# Designing an antibody Fv against a DUF1653 protein

The target was a bacterial DUF1653 domain-containing protein: MTEPTPAPATPPAPPEPGIYRHFKGALYEVVGTGRHSETEEPLVFYRKLYDDYSFWVRPLADFVAHVTRGEHDGPRFTRLH

The starting Fv, numbered sequentially along each chain: VH: QVQLVQSGAEVKKPGSSVKVSCKASGGIFRYLQLSWVRQAPGQGLEWMGWIHPLARLENYAQKFQGRVIITADESSNTAYMELNSLKSEDTAVYYCAKRGALSTSYSSTQGPENLDIWGQGTMVTVSS VL: DIVLTQTPLSLPVSLGDQASISCRSSQSVVYEDGYNALHWYLQKPGQSPKLLIYKASNRASGVPDRFSGSGSGTDFTLKISRVEAEDLGVYFCSQDVLFTPITFGAGTKLELK

Co-folded model of the target and the binder:
């Protein structure tokens, strides 16, 4: 006799490629998404649009997270186009 | 190294418009965040707005909101500043300037940093 | 808007003097990681402004080490340890804090006595 496991919460949709603003105001370009080759963790690939224009990677759940910090209460990153 | 070359001096009548160009070379144009700053004769510097071509974003100083239009043409590597409804107090030298990207030894510091490369300036004279 | 107040507005000097220019902001320009969105420019007569100091204390490329910047938060200082003739002109501080318009101080004219 197997007890039903609760369905996992719907995973967040991957962010669309495009231009994003971090809640502190800095601009980024989301290039795409992928999975870590060993852990399969979904990751967001993005680039700084300031300073050295370097490429960065962040877990998808963290990228799309809601943040409460100071007077900001909303998405960590907001898509502009 | 990035260079910014602006269009030549202009003489305008009150009520007309001016469009100053700023041609960039030596970098990847769409990555350049470009500001426009003016200086009336004998006066200080006054920021007018910026454009980030890749992000397709503009920001304008409130004083100029509704009168200034900043655009970019990636095919010609040229930014433009158009100022409408000109008045005699708009007589000034108009500069374009690039936001810096100063070091590959990057710390955790983020965001806009400075105006590290300036164009030569464009004198706009508004007189009857 | 963040207002930048420079003092003095005019600074007469002799060559070889030490010079000190102050910039005070109406609100903090420092971020949580110590980044100061405060910069210094020199405009020589008939020329475009040129960046001297960025992020309060970092010299731009080609700027001599007789120029130094210091301060944090709301109070900033530019120092010239030994003024040379090529240092004469108008010095501006500027801030570019995110979500605010870029603003400049009124300028400090460094001139010979």
């Amino acid at each position: 006799m197997t007890e039903p496991t609760p369905a996992p919460a719907t995973p967040p949709a991957p962010p669309e490629p495009g231009i994003y603003r971090h809640f502190k105001g800095a601009l980024y370009e989301v290039v795409g998404t992928g999975r870590h080759s060993e852990t399969e963790e979904p990751l967001v690939f993005y680039r700084k649009l300031y300073d050295d224009y370097s490429f960065w990677v962040r877990p998808l759940a963290d990228f799309v997270a809601h943040v409460t910090r100071g007077e900001h209460d909303g998405p960590r990153f907001t898509r502009l186009h | 190294q990035v260079q910014l070359v602006q269009s030549g001096a202009e003489v305008k009548k009150p009520g007309s418009s001016v469009k100053v160009s700023c041609k960039a070379s030596g970098g990847i144009f769409r990555y350049l965040q470009l500001s426009w700053v003016r200086q009336a004769p004998g006066q200080g510097l006054e920021w007018m707005g910026w454009i980030h071509p890749l992000a397709r974003l503009e920001n304008y100083a409130q004083k100029f909101q509704g009168r200034v239009i900043i655009t970019a043409d990636e095919s010609s590597n040229t930014a433009y500043m158009e100022l409408n409804s000109l008045k005699s107090e708009d007589t000034a030298v108009y500069y374009c300037a690039k936001r810096g990207a100063l070091s590959t030894s990057y710390s955790s510091t983020q965001g806009p940093e400075n105006l590290d490369i300036w164009g030569q300036g464009t004198m706009v004279t508004v007189s009857s | 808007d963040i207002v930048l107040t420079q003092t003095p507005l005019s600074l007469p000097v002799s060559l070889g003097d030490q010079a000190s220019i102050s910039c005070r902001s109406s609100q903090s320009v420092v971020y949580e990681d110590g980044y100061n969105a405060l910069h210094w420019y020199l405009q020589k007569p008939g020329q475009s402004p040129k960046l001297l100091i960025y992020k309060a204390s970092n010299r731009a490329s080609g700027v001599p080490d007789r120029f130094s910047g210091s301060g944090s938060g709301t109070d900033f200082t530019l120092k010239i340890s030994r003024v040379e003739a090529e240092d004469l002109g108008v010095y501006f501080c500027s801030q570019d804090v995110l979500f605010t318009p870029i603003t400049f101080g009124a300028g400090t004219k460094l001139e010979l006595k």

All structures and binding outcomes here were computed rather than measured.

## Design 1

Heavy-chain Y31->T + A55->P + L102->R left the predicted hold on the target looser than at the start. No reliable pose emerged. Y31 had hydrogen-bonded to target R47 and packed against target Y53, while the A55 backbone had bonded to target H81. Threonine's short reach or proline's constrained backbone may have disturbed these contacts.

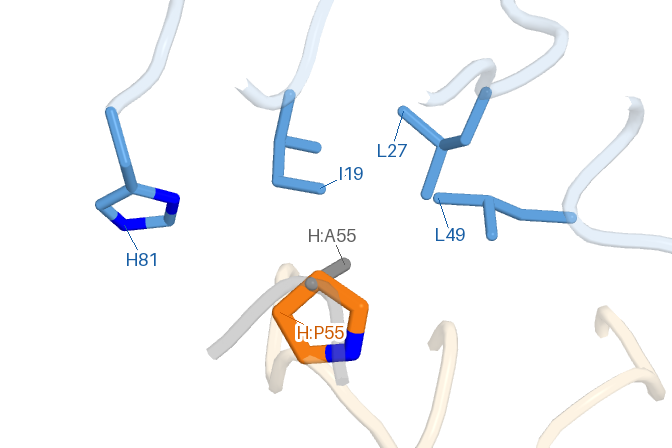
Heavy-chain A55->P, old side chain gray and new orange, with target I19, L27, L49 and H81 in blue. Here and below, any dashes link polar atoms that lie close in one sampled model; only those that persist from model to model count as bonds in the text.

## Design 2

Following heavy-chain S108->D, the modelled complex was more stable. Serine had made no lasting contact. Aspartate formed a salt bridge with target R58, hydrogen-bonded to target Y46, packed against target Y46 and W56, and made backbone hydrogen bonds to target Y28 and Y50. This lone swap apparently anchored CDR-H3 in an aromatic patch with polar partners, and the design became the incumbent.

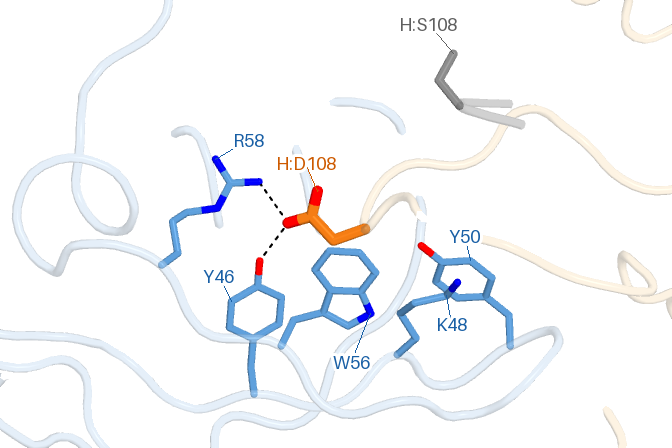
Heavy-chain S108->D, the old binder overlaid on the new pose, with target Y46, K48, Y50, W56 and R58.

## Design 3

Grafting heavy-chain Y31->R + L54->M onto the incumbent improved its predicted grip. In CDR-H2, M54 kept leucine's packing against target L49 and Y53 and also reached target R47. In CDR-H1, R31 still held target Y53 but traded a hydrogen bond to target R47 for an unfavorable pairing of positive charges. Both swaps were kept, their separate contributions unknown.

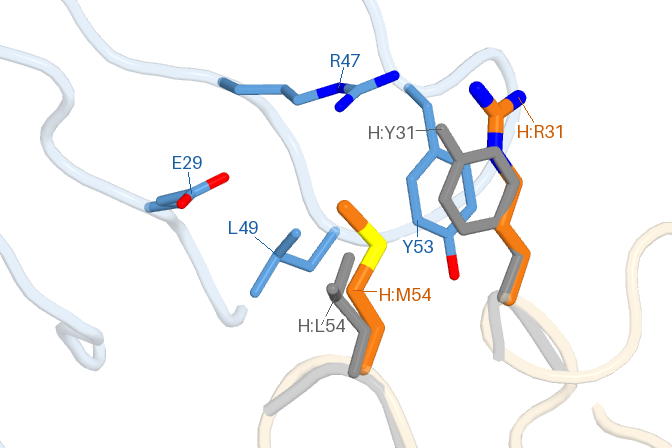
Heavy-chain Y31->R + L54->M with target E29, R47, L49 and Y53.

## Design 4

The heavy-chain D108->Q + Q110->M variant showed essentially unchanged predicted binding and was not kept. Q108 preserved aspartate's contacts except the salt bridge, while M110 packed against target A26 and Y50 without glutamine's hydrogen bonds. This suggested that position 108 could manage without a charge.

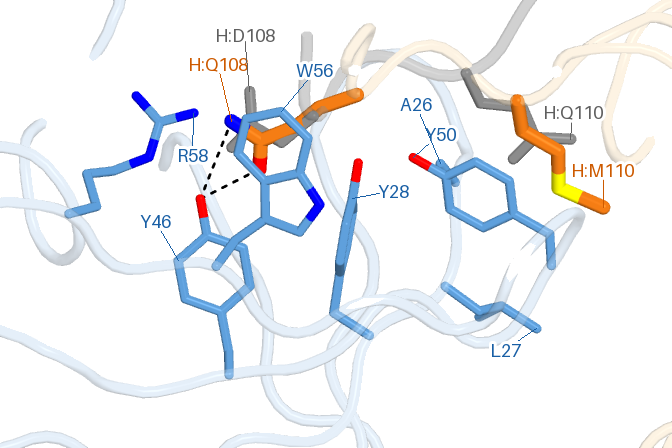
Heavy-chain D108->Q + Q110->M with target A26, L27, Y28, Y46, Y50, W56 and R58.

## Design 5

With heavy-chain G100->R + T104->D + light-chain D33->Y, the binder was expected to bind much as before. The old residues had only grazed target D51, D52 and K24, respectively, and their replacements found no firmer contact. The incumbent stayed.

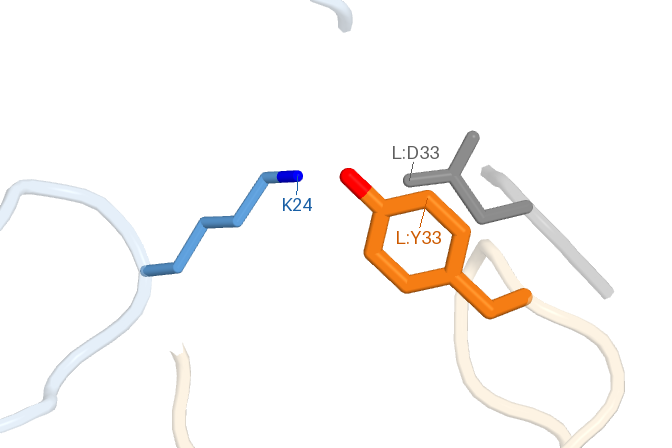
Light-chain D33->Y with target K24.

## Design 6

Heavy-chain R31->Y + D108->S left the predicted hold far looser than the incumbent's. Y31 regained its hydrogen bond to target R47. S108 kept the backbone bonds but lost target Y46, W56 and R58, plausibly because serine was too short. That agreed with design 2, although two positions changed here.

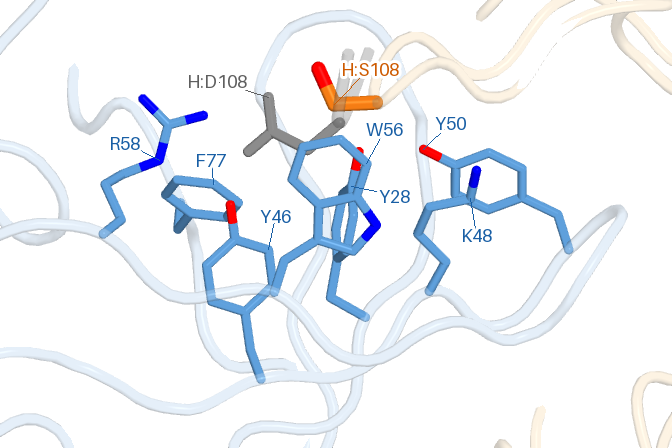
Heavy-chain D108->S with target Y28, Y46, K48, Y50, W56, R58 and F77.

## Design 7

Following heavy-chain R31->I + T104->Y + S107->I + D108->M, the modelled complex was far less stable. Methionine could not have reproduced aspartate's polar bonds to target Y46 and R58, but with four swaps and no trustworthy pose, the cause remained uncertain.

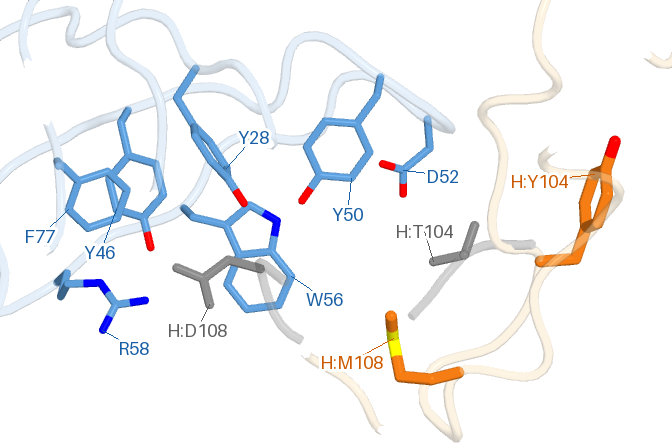
Heavy-chain T104->Y + D108->M, overlaid on the earlier pose, with target Y28, Y46, Y50, D52, W56 and R58.

## Design 8

Grafting heavy-chain H52->N + A55->M + L57->Y + T109->V onto the incumbent greatly loosened its predicted grip. H52 had hydrogen-bonded to the target's Y53 and L49 backbone, and L57 had rested against target L27 and L80. Reshaping CDR-H2 may have spoiled this fit, though the variant could not be placed reliably.

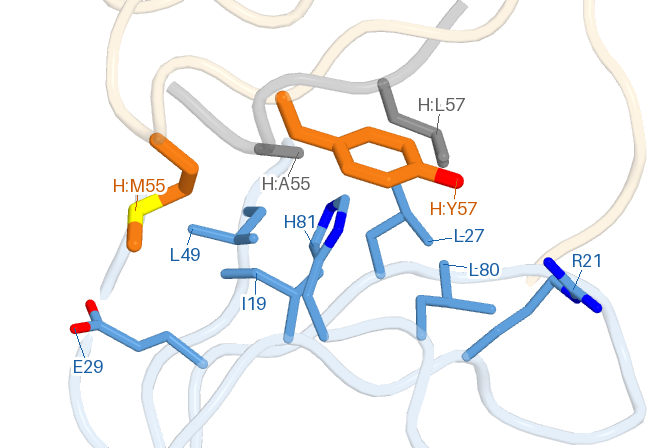
Heavy-chain A55->M + L57->Y with target I19, R21, L27, E29, L49, L80 and H81.

## Design 9

The heavy-chain R31->K + S105->N + S107->T + D108->N variant showed reduced predicted binding. K31 behaved like arginine, N105 found no partner, and T107 gained a backbone bond to target K48. N108 still contacted target Y46 and W56 but lost the salt bridge and the backbone bonds to target Y28 and Y50. Glutamine had preserved those backbone bonds in design 4, which might explain the difference.

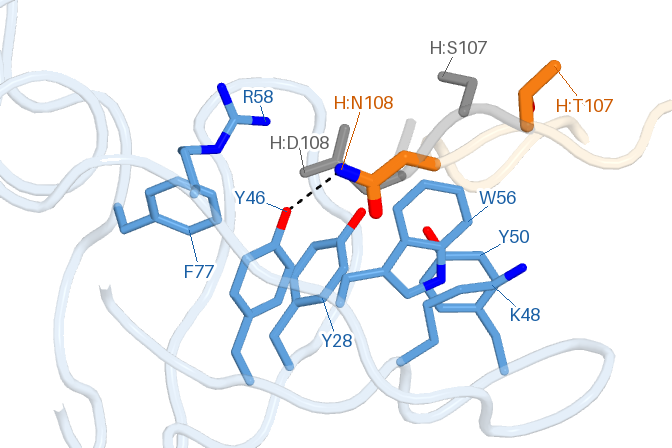
Heavy-chain S107->T + D108->N with target Y28, Y46, K48, Y50, W56 and R58.

## Design 10

With heavy-chain S105->G + Y106->K + S107->P + light-chain F99->S, the binder was predicted to bind more avidly. The three heavy-chain positions had merely brushed the target. Now G105 made a backbone bond to target K48, K106 lay against target W56, and P107 nestled against target Y28, Y46 and W56. Flexible glycine and rigid proline may together have shaped the loop to this aromatic surface.

Light-chain S99 gave up packing against target F23, and heavy-chain D108 shed several contacts while keeping its salt bridge. All four swaps were carried forward.

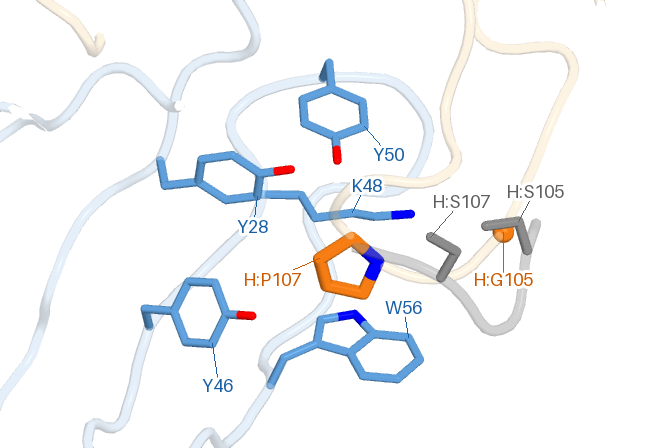
Heavy-chain S105->G + S107->P with target Y28, Y46, K48, Y50 and W56.

## Design 11

Heavy-chain R56->H + K106->F + D108->Y + E113->N left the predicted hold far looser. H56 retained target H81, and position 113 remained unengaged. F106 lost target W56, while Y108 packed against target H22, K24 and Y28 and replaced the salt bridge to target R58 with a hydrogen bond. Heavy-chain T104, G105 and P107 also lost contacts, suggesting that the new rings displaced the loop.

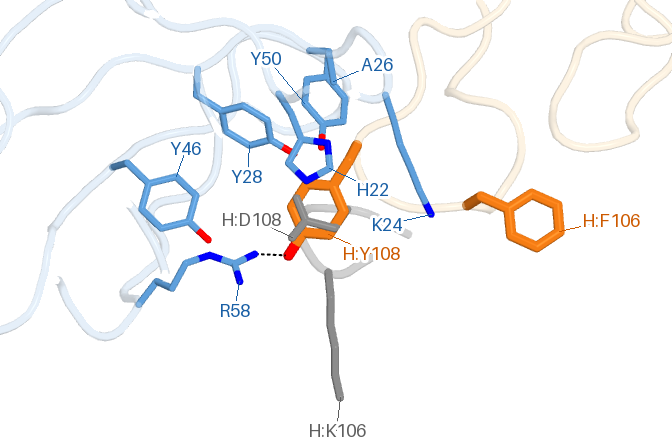
Heavy-chain K106->F + D108->Y with target H22, K24, A26, Y28, Y46, Y50 and R58.

## Design 12

Following heavy-chain R31->Y + P107->S + Q110->R, the modelled complex was far less stable. Y31 recovered its bond to target R47, and R110 made no steady contact. S107 lacked proline's packing against target Y28, Y46 and W56, a plausible cost, although the swaps were not separated.

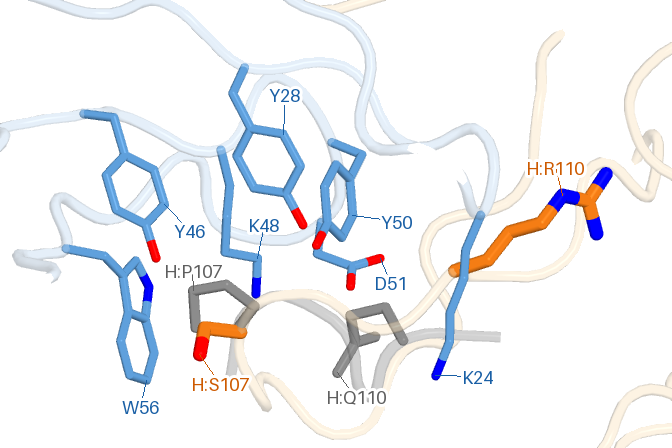
Heavy-chain P107->S + Q110->R with target K24, Y28, Y46, K48, Y50, D51 and W56.

## Design 13

Grafting heavy-chain S103->D + E113->M + light-chain L98->V onto the incumbent left its predicted grip about the same. Position 103 still only skimmed target D51, and 113 stayed unengaged. Light-chain V98 shifted leucine's packing from target G25 and A26 to K24 and G25, seemingly an even trade. None was kept.

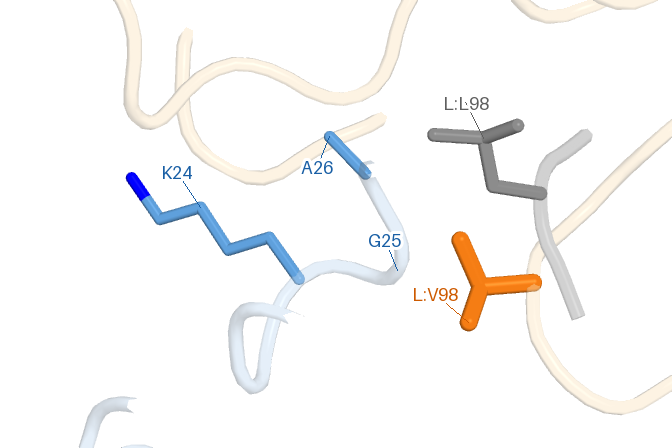
Light-chain L98->V with target K24, G25 and A26.

## Design 14

The heavy-chain Q110->W variant showed roughly unchanged predicted binding. Glutamine had no stable contact in the incumbent, whereas tryptophan spread across target H22, K24, A26 and Y50. The contacts did not explain why this brought no gain, and the incumbent stayed.

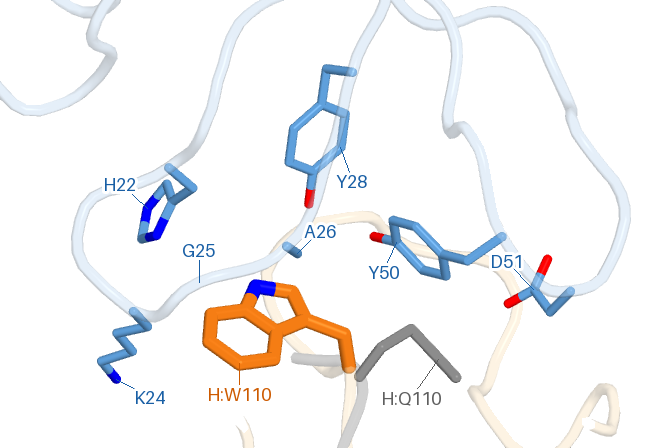
Heavy-chain Q110->W with target H22, K24, G25, A26, Y28, Y50 and D51.

## Design 15

With heavy-chain M54->Y + Q110->W + light-chain D96->G, the binder was expected to bind more avidly. Y54 kept methionine's packing against target L49 and Y53 and added hydrogen bonds to target E29 and R47, chemistry suited to a hydrophobic patch edged with charges. W110 leaned on target K24, and light-chain position 96 had no steady contact before or after. W110 alone had been neutral, so the gain presumably involved the other swaps or their combination. All three were kept.

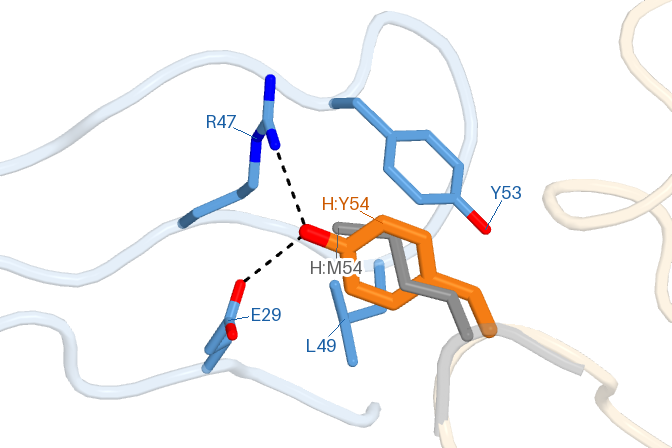
Heavy-chain M54->Y with target E29, R47, L49 and Y53.

## Design 16

Heavy-chain Y54->W + R56->S + light-chain E32->L + D33->L left the predicted hold far looser. W54 lost the hydrogen bond to target R47, and S56 scarcely reached target H81. In CDR-L1, L32 lost the packing against target R69, and L33 replaced a salt bridge to target K24 with packing. These losses may have added up.

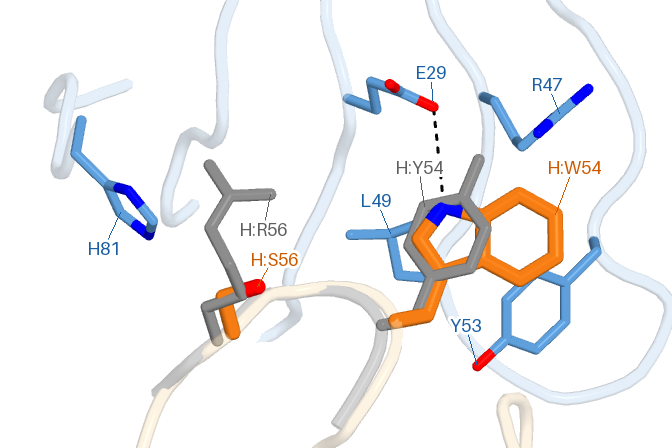
Heavy-chain Y54->W + R56->S with target E29, R47, L49, Y53 and H81.

## Design 17

Following light-chain D33->N, the modelled complex was about equally stable, and the incumbent stayed. The neutral amide lost the salt bridge to target K24, suggesting that this bridge contributed little and that its loss alone did not explain design 16.

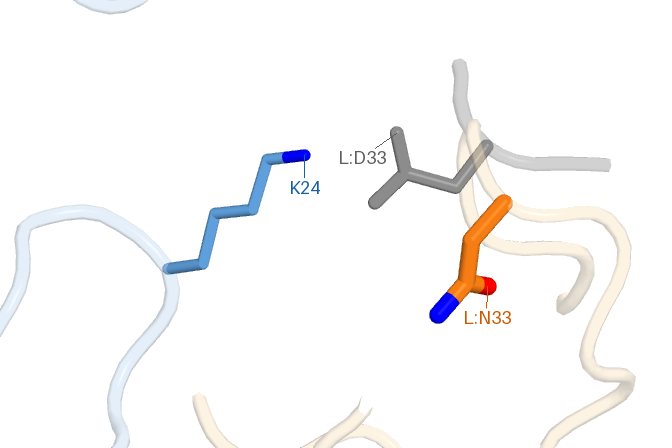
Light-chain D33->N with target K24.

## What the predictions favored

Design 15 was the best overall, with far better predicted binding than the start and a confidently modelled interface. It carried heavy-chain Y31->R + L54->Y + S105->G + Y106->K + S107->P + S108->D + Q110->W and light-chain D96->G + F99->S.

Its sequence: VH: QVQLVQSGAEVKKPGSSVKVSCKASGGIFRRLQLSWVRQAPGQGLEWMGWIHPYARLENYAQKFQGRVIITADESSNTAYMELNSLKSEDTAVYYCAKRGALSTGKPDTWGPENLDIWGQGTMVTVSS VL: DIVLTQTPLSLPVSLGDQASISCRSSQSVVYEDGYNALHWYLQKPGQSPKLLIYKASNRASGVPDRFSGSGSGTDFTLKISRVEAEDLGVYFCSQGVLSTPITFGAGTKLELK

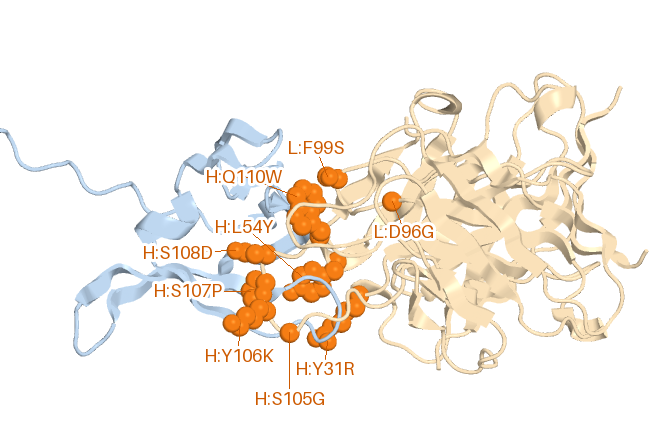
The final complex, target pale blue and binder pale orange, with side chains that differ from the start as orange spheres.

The predictions favored a CDR-H3 fitted to target Y28, Y46, W56 and R58. The clearest evidence was for aspartate at heavy-chain 108, though glutamine was tolerated in one combination. Beside it, heavy-chain G105, K106 and P107 were favored as part of a group, supplying a backbone bond and packing against the aromatic rings.

In CDR-H2, the favored pattern was a ring able to pack and hydrogen-bond at heavy-chain Y54, flanked by hydrogen-bonding H52, small A55, long R56 and aliphatic L57. Heavy-chain R31 held target Y53 despite a nearby like charge. Heavy-chain 110 and light-chain 33 and 98 were more permissive.

Changes to avoid, all seen only in combinations, included serine, asparagine, methionine or tyrosine at heavy-chain 108, removing heavy-chain P107, remodelling several CDR-H2 residues at once, and replacing both light-chain E32 and D33 with leucine.